Designing an antibody against a Mu-like prophage FluMu N-terminal domain-containing protein

The target is a Mu-like prophage FluMu N-terminal domain-containing protein from Roseobacteraceae, or possibly one domain of it.

Target sequence (residues carry no prefix): MKLFIQATTPSGTFFRAGRMWTKDGTVVDSDDFTDADAKAIENEPHLKVRTATPAEIAASDVPAAIPTEAEVIDALLSAIPQMADDDFTKAGLPDMGKLRAAVAIDDKLVTPELRDAAMEQLVKGGFKAPLKA

Starting antibody Fv (H: marks the heavy chain and L: the light, each numbered sequentially): VH: EVQLQESGPSLVKPSQTLSLTCSVTGDSVTNTTWSWIRKFPGNKLEYMGYITLYGVTGYHPSLKSRISITRDTSKNQYYLQLNSVTTEDTATYYCASLALDVWGAGTTVTVSS VL: DIVLTQSPATLSVTPGDSVSLSCRASQSVGKDLHWYQQKSHESPRLLIKYASELVSGIPSRFSGSGSGTDFTLSINSVETEDFGMYFCQQRNDLPYTFGGGTKLEIK

All structures and outcomes here are computed predictions, not measurements, and real binding may differ.

Problem: What do H:L53K and L:R91E do to the starting design?

Solution: The variant comes out behind in the prediction and is dropped. H:L53 originally rests against target E69, while L:R91 only grazes P112. Lysine might seem a natural partner for a glutamate, but the variant cannot be placed reliably on the target, so no new contacts are available to explain the result.

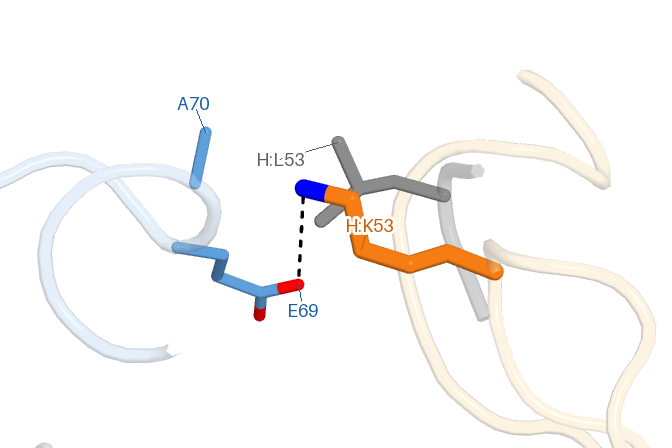
H:L53K near target E69 and A70, with the old side chain gray, the new one orange and target residues blue. The close-ups each come from a single predicted structure, whose polar contacts are dashed; the text follows the consensus of the predictions, so the two can differ.

Problem: How does the starting design fare with H:A99R and L:D32Y?

Solution: It comes out ahead and becomes the best design so far. H:A99 has no lasting contact, whereas the longer arginine forms a salt bridge with E69 and a hydrogen bond to the P67 backbone. L:Y32 gives up the aspartate's salt bridge with R100, but lies against that residue and hydrogen-bonds to it and to D107. L:K31 also gains a salt bridge with D107. Either replacement, or both, could account for the gain.

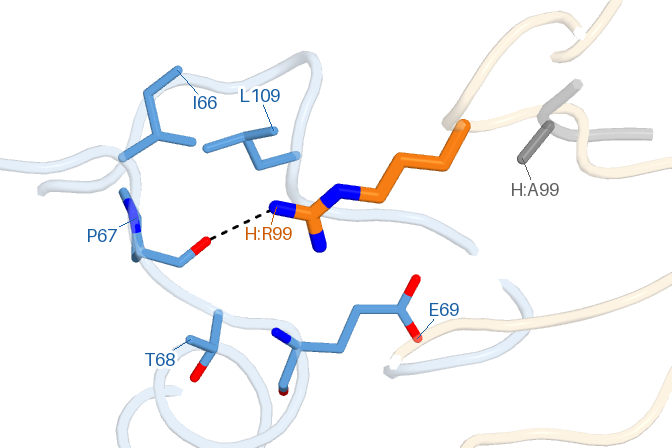
H:A99R with target I66, P67, T68, E69 and L109.

Problem: What follows from adding H:Y54V and H:V56Y?

Solution: The prediction puts this pair behind the best design so far, and neither is kept. H:V54 retains the tyrosine's contact with I73 but loses A70, while H:Y56 reaches D116 as well as A117 and E120. Elsewhere, H:D27 and H:S28 pick up target S11 and F14, but the H:T33 backbone bond to E69, the H:R99 bond to P67 and the L:K31 bridge to D107 disappear. These losses may outweigh the additions.

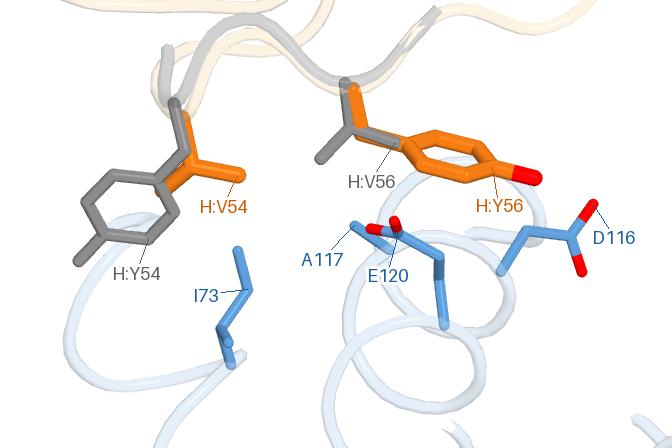
H:V56Y and H:Y54V with target I73, D116, A117 and E120, the old binder overlaid on the new pose.

Problem: Where do H:L53I and L:Y50W leave the design?

Solution: They put it ahead in the prediction, and both are carried forward. H:I53 keeps the leucine's contacts with E69 and A70 and adds I73, although H:Y54 loses A70. L:W50 still lies against K108, without the tyrosine's hydrogen bond to that residue's backbone. A better nonpolar fit at either site may be the reason.

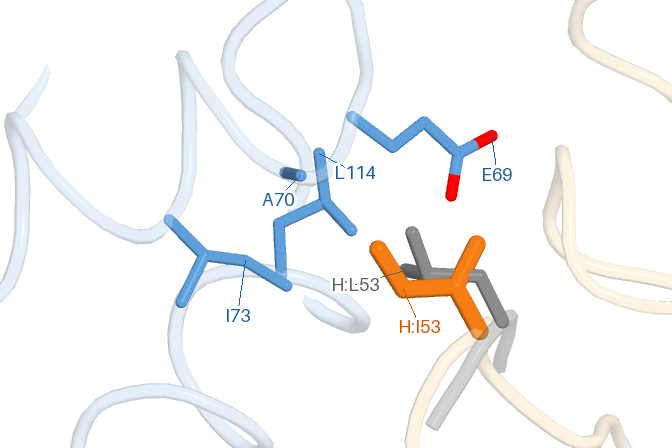
H:L53I with target E69, A70, I73 and L114.

Problem: What is the effect of H:T32A with L:E53D?

Solution: The result is about level, so the best design so far stands. Alanine loses the H:T32 hydrogen bond to E69 and hardly reaches that residue. L:D53, though shorter than glutamate, preserves the salt bridge with K108. The hydrogen bond appears dispensable, and either acid seems to serve beside the lysine.

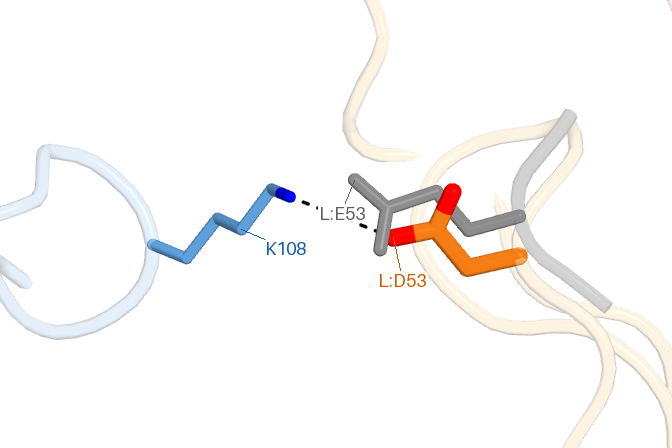
L:E53D beside target K108.

Problem: What if L:E53D is paired with H:Y50A?

Solution: This variant falls far behind and is discarded. H:Y50 normally leans on E113 and hydrogen-bonds to D116, while L:E53 pairs with K108; after the replacements, the predicted arrangement is uncertain. Since L:E53D is tolerated in the previous trial, removal of the tyrosine is the likelier cause, though it is not tested alone.

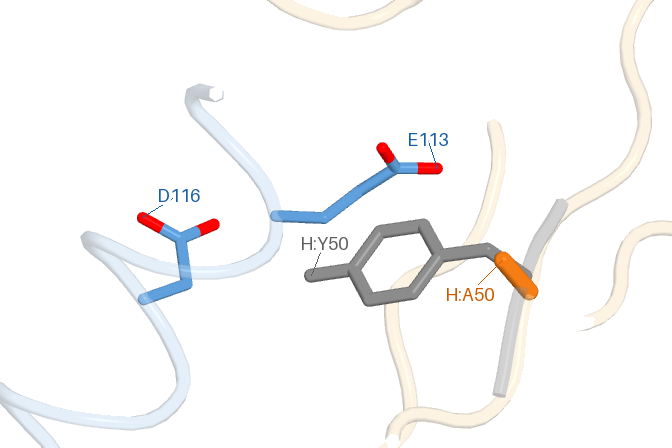
H:Y50A with target E113 and D116.

Problem: How do H:T32V and H:Y54T compare with the best design so far?

Solution: They come out ahead, and both are adopted. H:V32 trades the threonine's hydrogen bond to E69 for packing against it. H:T54 only brushes I73 and A117, where the tyrosine sits against I73, and H:V56 gains contact with D116. Smaller bulk at H:54 may let the loop settle, but these contacts do not clearly explain the gain.

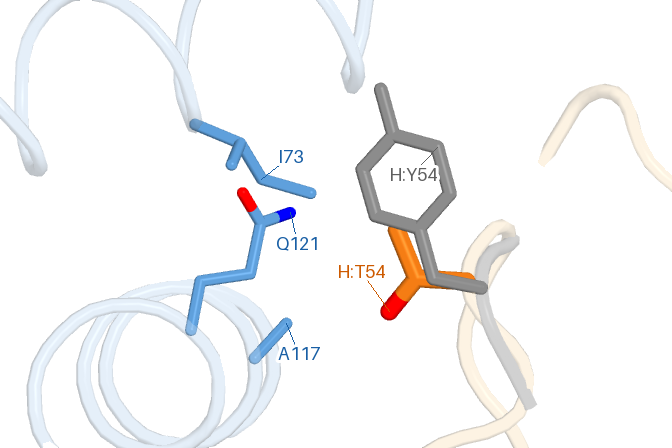
H:Y54T with target I73, A117 and Q121, the old binder overlaid on the new pose.

Problem: What happens with L:N92D and L:L94I?

Solution: The design slips behind in the prediction, so the pair is set aside. L:N92 hydrogen-bonds to R100 through both backbone and side chain. Aspartate, despite its complementary charge, merely skims M96, R100 and P112. L:I94 meets P112 just as leucine does, which points to the lost bonds as the probable cost.

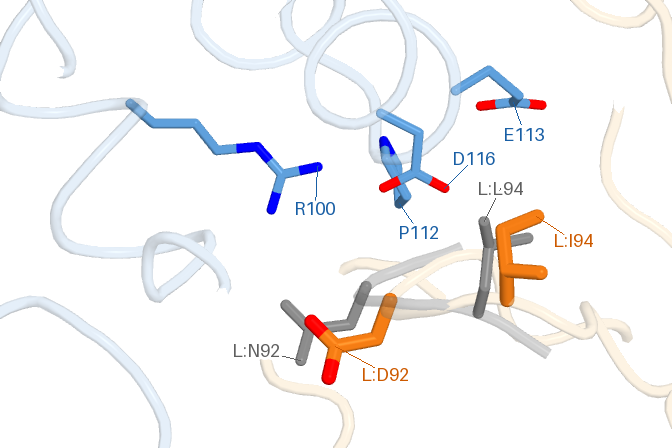
L:N92D and L:L94I with target R100, P112, E113 and D116.

Problem: How does the prediction respond to H:V56T and L:L94Y?

Solution: It is essentially unchanged, and neither replacement is retained. Threonine, similar in shape to valine, keeps the contacts with D116, A117 and E120 and adds a hydrogen bond to E120. L:Y94 takes the leucine's place against P112. The new bond may only repay the cost of taking a hydroxyl out of water.

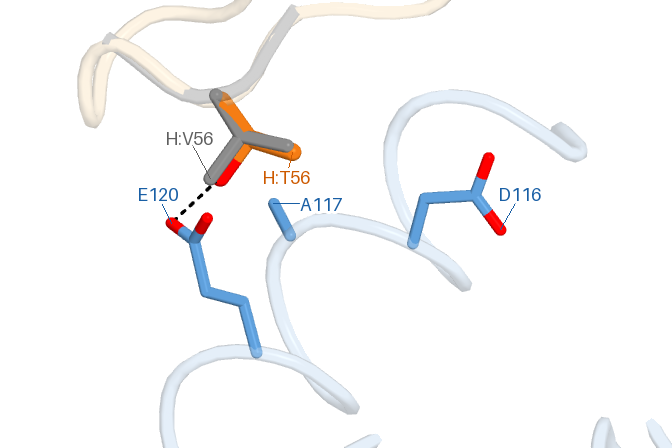
H:V56T with target D116, A117 and E120.

Problem: What comes of combining H:I53S and L:L94F?

Solution: The combination lands far behind and is not kept. Serine hydrogen-bonds to E69 but gives up the isoleucine's contacts with A70 and I73. The binder shifts, and H:V32 parts from E69. L:F94 maintains contact with P112. Polar bonds at H:53 may be a poor substitute for nonpolar packing, although the phenylalanine could contribute too.

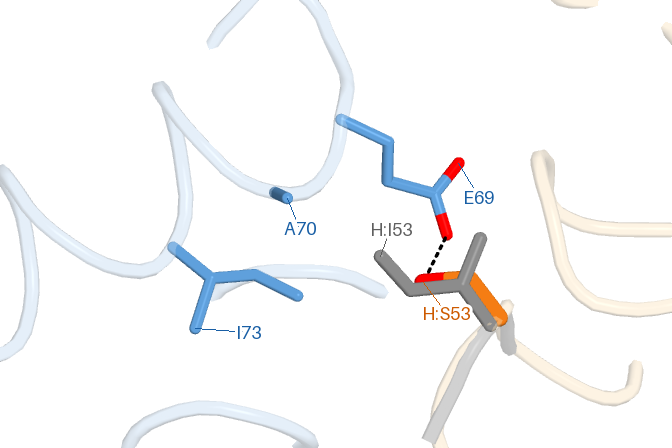
H:I53S with target E69, A70 and I73.

Problem: Where does a trial of H:Y50R and L:D93G end up?

Solution: Far behind the best design so far, which stays in place. The replacements remove the tyrosine that engages E113 and D116 and the aspartate that touches M96 and forms a salt bridge with R115. Arginine could in principle suit the acidic patch, but no dependable complex is predicted, and the two effects cannot be separated.

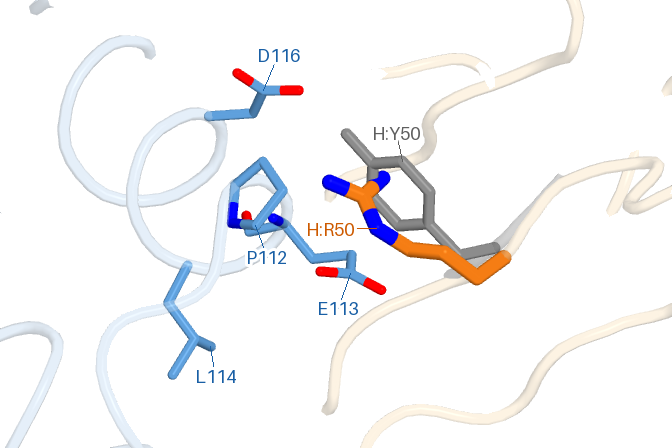
H:Y50R with target P112, E113, L114 and D116, the variant overlaid on the earlier design's pose.

Problem: What about the neighbouring replacements L:N92Y and L:D93Q?

Solution: Together they come out behind and are left out. L:Y92 preserves the backbone hydrogen bond to R100 but loses the one from the asparagine side chain. Neutral L:Q93 gives up both M96 and the salt bridge with R115, and only grazes P112. Looser pairing with these target arginines is a plausible explanation.

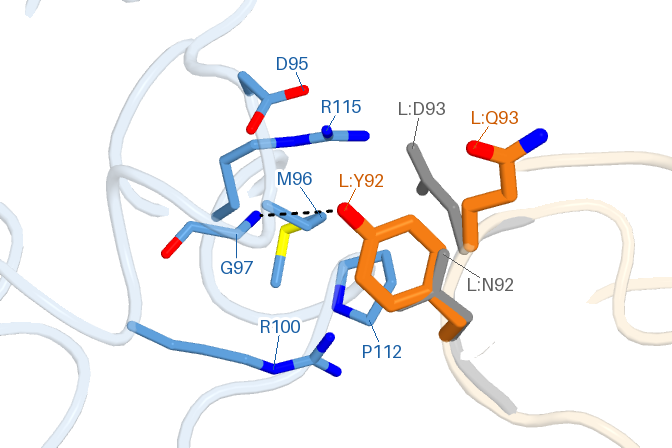
L:N92Y and L:D93Q with target D95, M96, G97, R100, P112 and R115.

Problem: How does H:T33S fare alongside L:Y32D, a return to the starting residue?

Solution: The prediction places the variant far behind, and it is dropped. Serine keeps the threonine's hydrogen bonds to E69 but, lacking its methyl group, no longer meets E113. L:D32 forms a salt bridge with R100 in place of the tyrosine's packing there and its bond to D107. The L:K31 bridge to D107 and the L:N92 backbone bond to R100 also vanish. L:W50 gains contact with D107 and L:K31 moves clear of the like-charged K108, apparently too little to compensate.

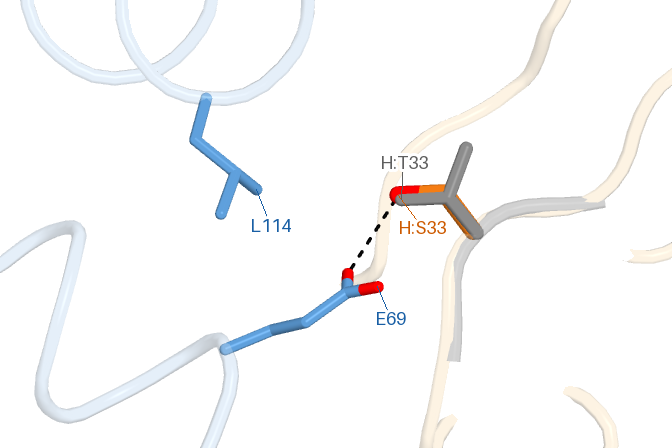
H:T33S with target E69 and L114, the old binder overlaid on the new pose.

Problem: What results from H:T33G with L:L94F?

Solution: This pair trails by a wide margin and goes no further. Beforehand, H:T33 links E69 and E113, and L:L94 rests on P112; afterwards, the binder's position is too uncertain to assign contacts. Glycine removes the side chain and may loosen the loop. However, both trials containing L:L94F come out far behind, so it may share the responsibility.

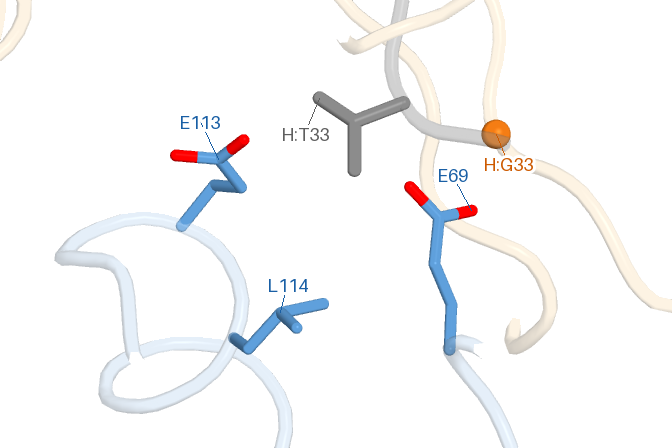
H:T33G with target E69, E113 and L114.

Problem: What do H:R99L and the reversion L:W50Y bring?

Solution: They leave the design behind in the prediction and are not adopted. Leucine lies against E69 but cannot make the arginine's hydrogen bond to the P67 backbone. L:Y50 stays against K108 and regains its bond to that backbone. Farther off, H:G26 and H:D27 find contacts among target F15, R16 and A17, and L:K31 moves away from K108, while L:N92 loses its bonds to R100. The losses at P67 and R100 may dominate.

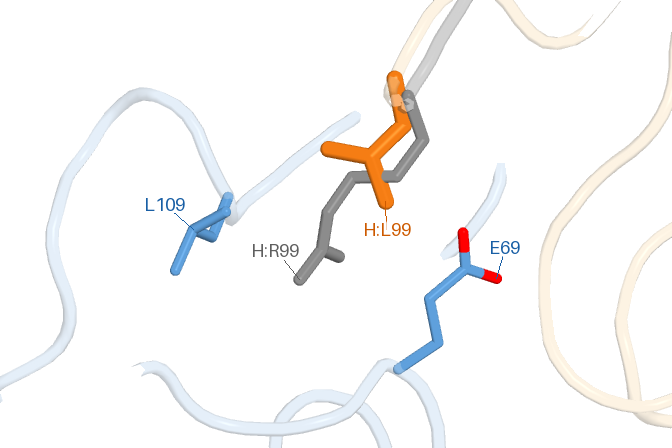
H:R99L with target E69 and L109, the old binder overlaid on the new pose.

Problem: How do L:W50R and L:E53Y turn out?

Solution: They come out far behind, leaving the best design so far unchanged. L:R50 touches K108 as tryptophan does, but brings a positive charge next to it. L:Y53 loses the glutamate's salt bridge with K108 and finds no stable partner. L:K31 separates from K108 and loses its bridge to D107, and the L:N92 backbone bond to R100 breaks. Exchanging attraction for repulsion at K108 probably contributes.

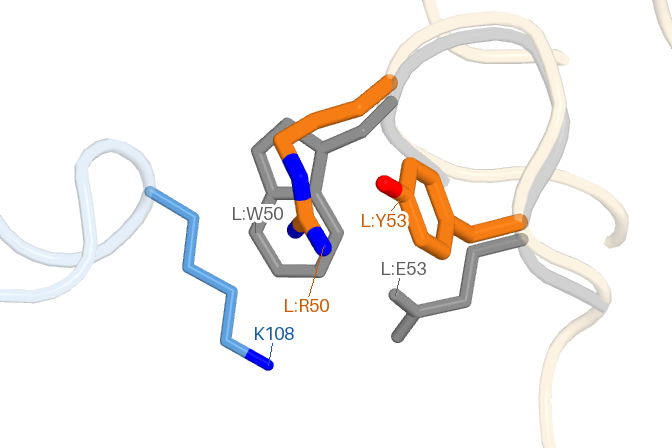
L:W50R and L:E53Y beside target K108.

The best design overall carries H:T32V, H:L53I, H:Y54T, H:A99R, L:D32Y and L:Y50W. It comes out far ahead of the starting design, and its interface is predicted with confidence.

Final sequence: VH: EVQLQESGPSLVKPSQTLSLTCSVTGDSVTNVTWSWIRKFPGNKLEYMGYITITGVTGYHPSLKSRISITRDTSKNQYYLQLNSVTTEDTATYYCASLRLDVWGAGTTVTVSS VL: DIVLTQSPATLSVTPGDSVSLSCRASQSVGKYLHWYQQKSHESPRLLIKWASELVSGIPSRFSGSGSGTDFTLSINSVETEDFGMYFCQQRNDLPYTFGGGTKLEIK

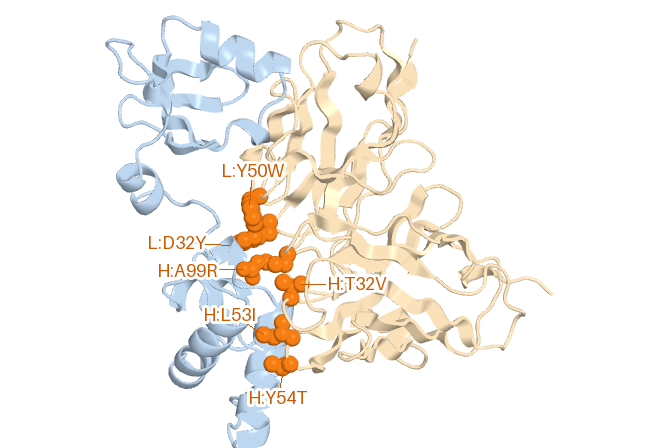
The whole final complex, with the target pale blue, the binder pale orange and side chains that differ from the start as orange spheres.

What the predictions favor is inferred from paired replacements, so each position's share remains uncertain. Around target P67 to I73, they favor arginine at H:99 to reach the backbone, isoleucine at H:53 across E69, A70 and I73, and valine at H:32 together with threonine at H:54. Along the helix from P112 to E120, they favor threonine at H:33, spanning E69 and E113, and tyrosine at H:50, engaging E113 and D116. A compact valine or threonine suits H:56. H:T52 and L:Y96 also contact this helix but are never varied.

For the light chain, the predictions favor tyrosine at L:32 between R100 and D107, with L:K31 also pairing with D107, asparagine at L:92 for R100, and aspartate at L:93 for R115. Target K108 is best matched by an aromatic side chain at L:50, tryptophan in the best design, and an acid at L:53. They disfavor designs with lysine or serine at H:53, a smaller residue at H:33, phenylalanine at L:94, an added positive charge beside K108, or the loss of H:Y50, L:N92 or L:D93. An opposite charge alone is no assurance of better predicted binding when it displaces existing packing or hydrogen bonds.